Fitting an antibody to a multiphosphoryl transfer protein

How does an antibody cover a mostly helical surface where greasy side chains sit among polar and charged ones? Burying hydrocarbon is favorable, but polar groups stripped of water need new partners. That is the problem this site on a multiphosphoryl transfer protein from Lentisphaerota poses for an antibody Fv.

Target sequence: MSKTTSGIFEIINERGFHARPASLFVQQACVFDSKITVRNEATGDHADGKSLMSLLMLAAARGTKLTIVAEGTDAEEALQFLGEMIAKGFDEE

Starting antibody: VH: QVQLQESGPGLVKPSETLSLTCSISGVSISSYNWSWIRQSPGKGLEWIGYILEGGITYYNPSLKSRLTISVDTSKNQFSLKITSVTAADTAVYYCASLPYGSKPSKDYWGQGTPVTVSS VL: EIVLTQSPATLSVSPGGRASLSCRASQSVGKALSWYQQKPGQAPRLVIYGASKLATDISPRFSGSRSGTDFNLTISRMQSGDFAVYFCQQYRNTTITFGQGTKLEIK

All structures and outcomes here are computed predictions, and real binding may differ. Antibody residues carry H: for the heavy chain or L: for the light chain, while target residues have no prefix. Numbering is sequential along each chain. Each candidate is built on and compared with the parent sequence, the best design so far.

At the start, the heavy chain touches A19, R20, Q27 and L52. The light chain covers L24, V31 and F32 and forms salt bridges with D33 and E77.

Candidate 1. L:N93S performs about the same in silico, so the parent sequence stays. In CDR-L3, asparagine rests against L24, whereas the shorter serine only grazes L24 and Q27. A new hydrogen bond from the L:Y91 backbone to Q27 may offset the lost packing.

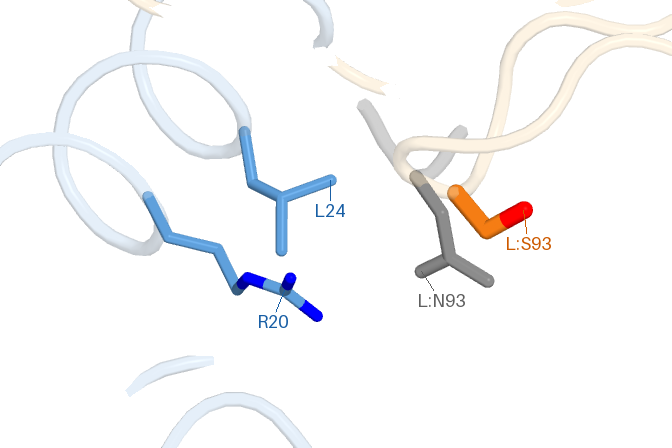
L:N93S beside R20 and L24, with the old side chain gray, the new one orange and target residues blue. These views use one predicted model apiece and draw its polar contacts as dashes; a bond that most other predictions lack is treated as absent in the text.

Candidate 2. H:Y58F + L:T94F is predicted to destabilize the complex. The first mutation removes the hydroxyl of a tyrosine that hydrogen-bonds to the R20 backbone, and the second puts a bulky ring where threonine meets L24. The antibody cannot be placed reliably, and either change could be responsible.

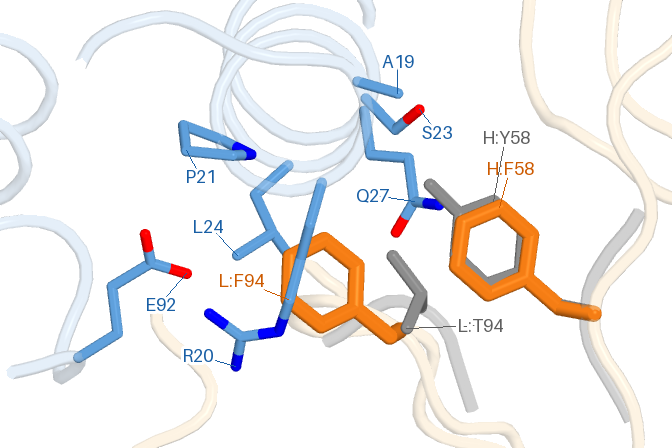
H:Y58F + L:T94F overlaid on the parent pose, near R20, S23 and L24.

Candidate 3. L:K31Y + L:T94F underperforms in silico. The CDR-L1 lysine lies against V31 and F32 and pairs with E77, a salt bridge that neutral tyrosine cannot make. The new pose is uncertain, and the phenylalanine may share the blame.

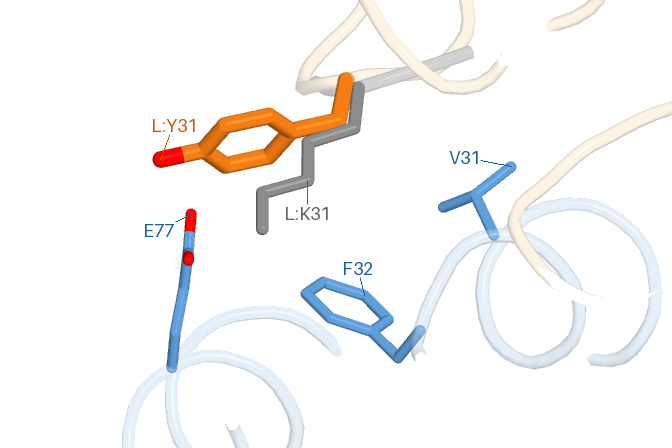
L:K31Y overlaid on the parent pose, with V31, F32 and E77.

Candidate 4. L:A32L is predicted to stabilize the complex greatly and enters the parent sequence. Alanine hardly reaches Q28, while leucine packs against both Q28 and V31, probably filling space beside the helix. L:K31 trades V31 for F81, L:Y91 also leaves V31, and the salt bridge from L:R66 to E77 is lost.

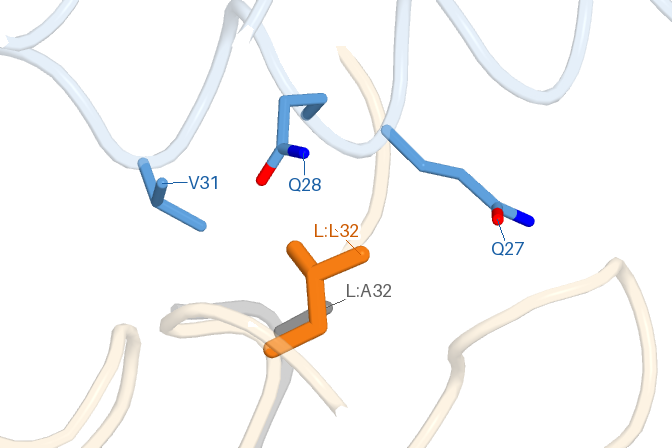
L:A32L with Q27, Q28 and V31.

Candidate 5. H:G54F + L:K53I underperforms badly in silico. Isoleucine cannot keep the CDR-L2 lysine's salt bridge to D33, and phenylalanine adds a rigid ring where glycine skims M53. Without a dependable pose, lost charge and crowding both remain possible causes.

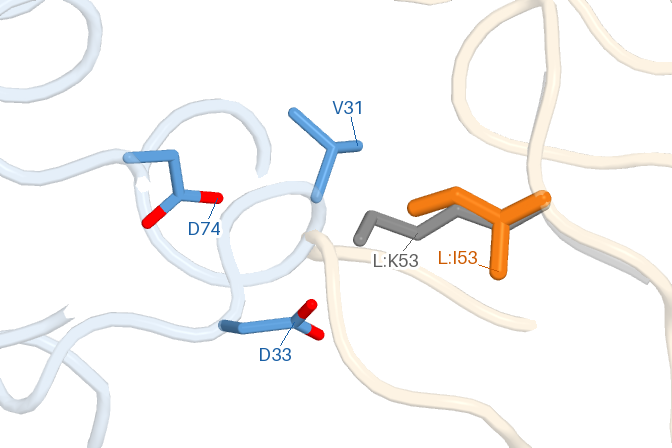
L:K53I overlaid on the parent pose, near V31, D33 and D74.

Candidate 6. L:S28N + L:L32A + L:N93P outperforms the parent sequence in silico and replaces it. L:N28 reaches F81, where serine had no steady contact, and the restored alanine keeps V31. L:P93 settles against Q27 and Q28, replacing the asparagine's glancing contacts. The whole pose shifts: H:L52 gains Q27, H:Y58 gains L24, and L:K31 leaves F32, E77 and F81 to pair with D33. The benefit may come from this reseating, and no single mutation can claim it.

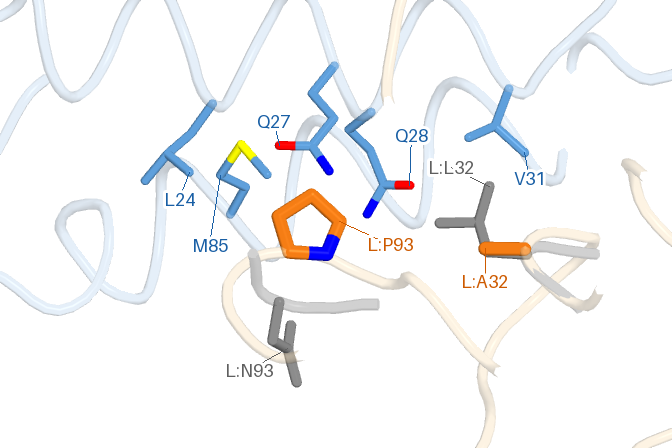
L:N93P + L:L32A near Q27, Q28 and V31, with the old antibody overlaid on the new pose.

Candidate 7. H:G101I + L:K31Y is predicted to destabilize the complex severely. L:K31 now bridges D33 and D74, so tyrosine removes a positive charge from an acidic patch. Isoleucine also adds bulk where the CDR-H3 glycine brushes Q27 and C30. Either could hurt, and no reliable pose emerges.

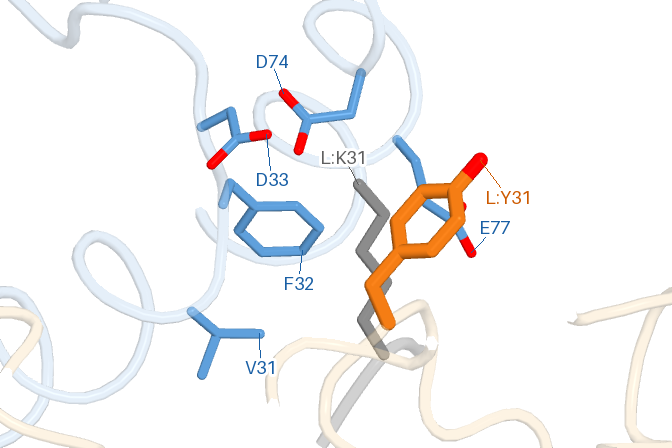
L:K31Y with D33, D74 and E77.

Candidate 8. With H:I56A + L:G30F + L:R92L, the antibody underperforms in silico. Alanine retains the contact with R20, and phenylalanine covers F32, E77 and F81, far more than glycine did. Leucine, however, gives up the arginine's salt bridge to E84 and most of its packing on F81. L:N28 also loses F81, and L:T94 loses L24. These losses seem to outweigh the added aromatic surface.

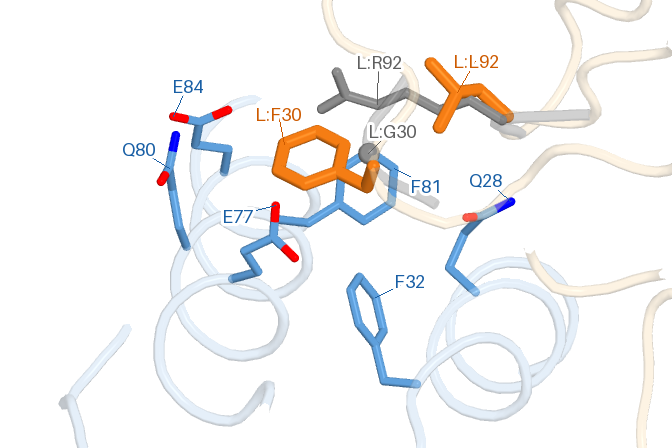
L:G30F + L:R92L among F32, E77, F81 and E84.

Candidate 9. L:K31S + L:P93T underperforms by a wide margin in silico. Serine cannot form the salt bridges to D33 and D74, while threonine replaces the rigid proline lying on Q27 and Q28. Lost charge and a looser loop are plausible causes, though the new geometry is unresolved.

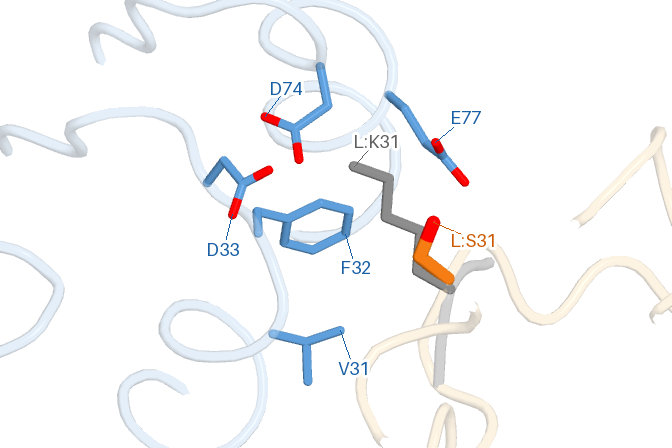
L:K31S near V31, D33 and D74.

Candidate 10. L:T94M is predicted to stabilize the complex and is carried forward. Methionine keeps the threonine's contact with L24 and extends to D91. A long, flexible chain may fit here more easily than phenylalanine, although that ring was never tested alone.

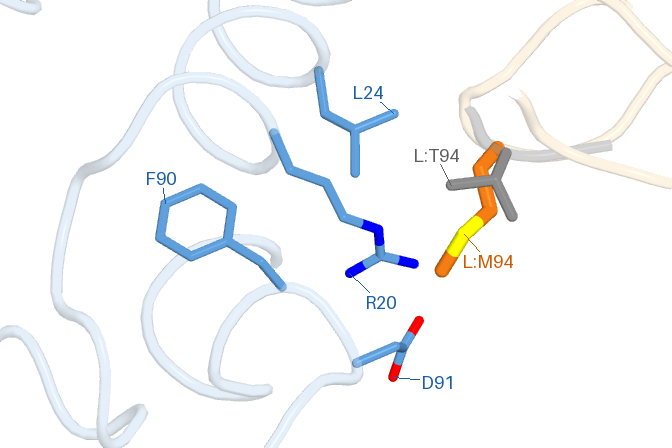
L:T94M with R20, L24, F90 and D91.

Candidate 11. H:L52F + H:G54L outperforms in silico, giving a new parent sequence. In CDR-H2, phenylalanine keeps S23 and Q27 and adds V26, while leucine turns a faint touch on the target's L52 into hydrophobic packing. Hydrogen bonds form from H:Y50 to Q27 and from H:Y58 to S23. The closer fit apparently outweighs H:I56 losing R20 and L:M94 losing D91.

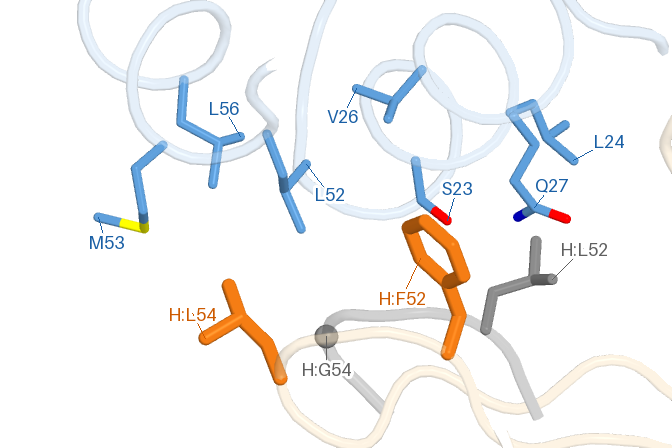
H:L52F + H:G54L with the target's S23, V26, Q27 and L52.

Candidate 12. H:E53Q + H:Y100A + L:R92Y is predicted to destabilize the complex. Glutamine still meets the target's L52, but alanine loses the tyrosine's contact with Q27. L:Y92 lies on Q28 and F81 without replacing the salt bridge to E84. The missing ring and missing positive charge are the likeliest costs.

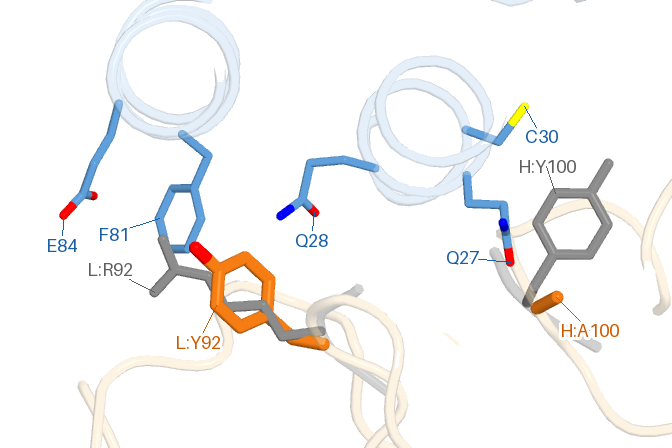
L:R92Y + H:Y100A near Q27, Q28, F81 and E84.

Candidate 13. H:T57Q leaves predicted stability essentially unchanged and is not kept. Both residues hydrogen-bond to R20 through their own backbone, which may explain the tolerance. Elsewhere, H:I56 regains R20, while L:R92 comes near the like-charged K88.

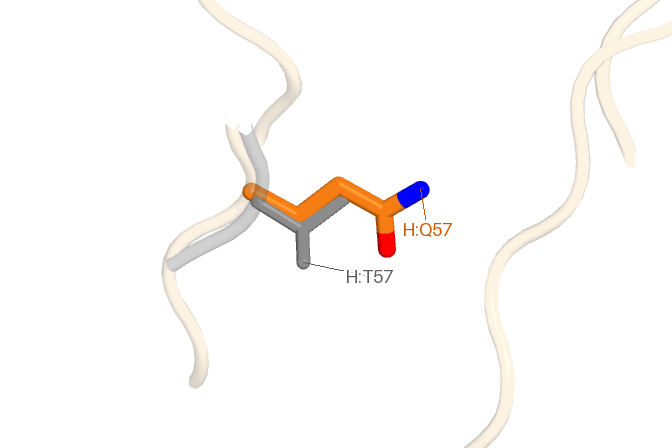
H:T57Q, with no target residue close enough to draw.

Candidate 14. H:G101R + L:M94T roughly ties with the parent sequence in silico and is set aside. Arginine packs against C30, which glycine only brushed, H:S102 gains a hydrogen bond to D33, and L:K31 regains F32. Threonine still touches L24, but undoing the previously favorable methionine may cancel a gain.

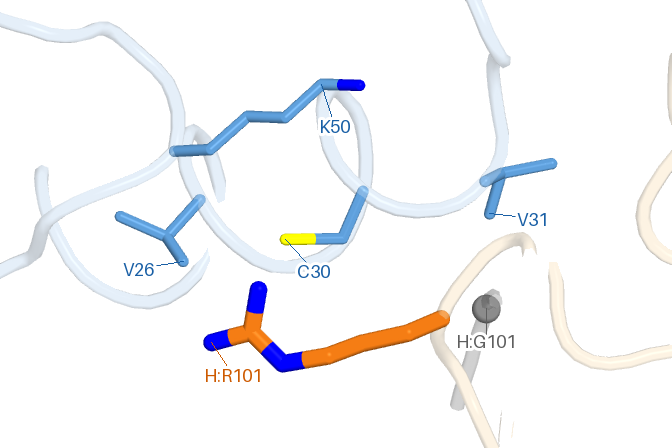
H:G101R with V26, C30, V31 and K50.

Candidate 15. H:G101R + H:P104Y is predicted to stabilize the complex, and both mutations are kept. Arginine again meets C30, and neighboring H:S102 hydrogen-bonds to D33 and the F32 backbone. Neither proline nor tyrosine at H:104 has a steady target contact. The advantage over candidate 14 could reflect a reshaped loop, the retained L:M94, or both.

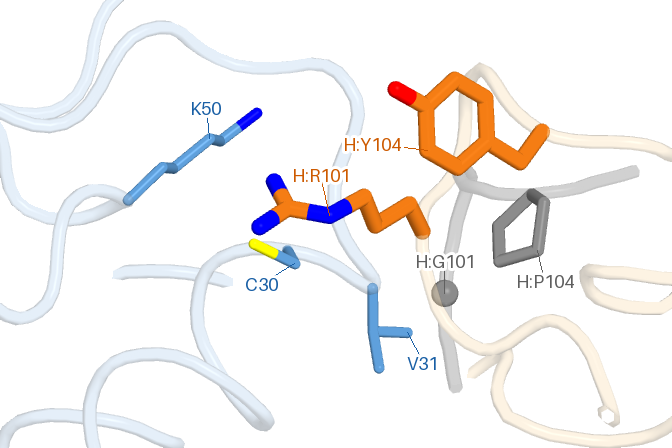
H:G101R + H:P104Y with C30, V31 and K50.

Candidate 16. H:E53R + L:V29F strongly underperforms in silico. One mutation reverses the charge of a residue resting on the target's L52, and the other enlarges a valine that scarcely reaches F81. No trustworthy pose results, and the old contacts do not explain so large a drop.

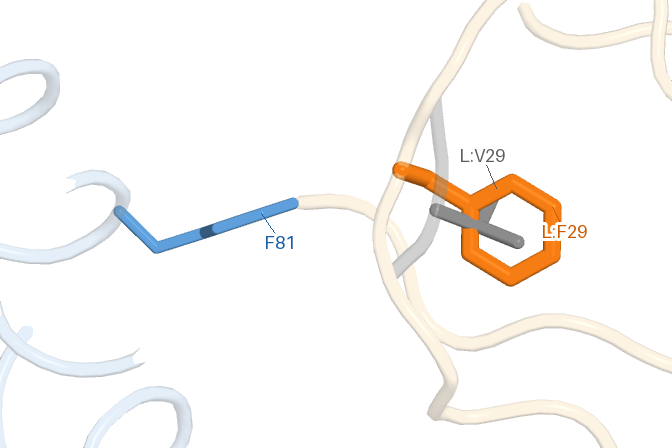
L:V29F overlaid on the parent pose, beside F81.

The best design is candidate 15, which far outperforms the starting antibody in silico. It carries H:L52F + H:G54L + H:G101R + H:P104Y + L:S28N + L:N93P + L:T94M.

Final antibody: VH: QVQLQESGPGLVKPSETLSLTCSISGVSISSYNWSWIRQSPGKGLEWIGYIFELGITYYNPSLKSRLTISVDTSKNQFSLKITSVTAADTAVYYCASLPYRSKYSKDYWGQGTPVTVSS VL: EIVLTQSPATLSVSPGGRASLSCRASQNVGKALSWYQQKPGQAPRLVIYGASKLATDISPRFSGSRSGTDFNLTISRMQSGDFAVYFCQQYRPMTITFGQGTKLEIK

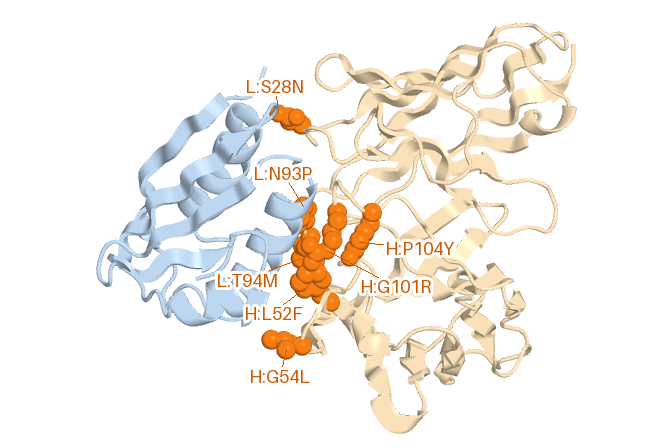
The final complex, with the target pale blue, the antibody pale orange and side chains that differ from the start as orange spheres.

The predictions favor a binder that covers the helix from R20 to V31 with rings and hydrogen bonds. H:Y50, H:F52, H:Y100 and L:P93 surround Q27, while H:Y58 bonds to R20 and S23. Flexible nonpolar side chains suit H:54, against the target's L52, and L:94, although the methionine is not among the final design's main contacts. At the helix's end, H:R101 covers C30 and the small, polar H:S102 bonds to the adjoining loop.

Around this core, the predictions favor positive charges facing the target's acids: L:K31 with D33 and D74, L:K53 with D33, L:R66 with E77, and L:R92 with E84. They argue against trading those charges for neutral side chains, even ones that add packing. Every candidate that replaces L:K31, L:K53 or L:R92 underperforms, as do those carrying L:T94F or H:Y100A, though each of these changes comes with other mutations that may share the cost.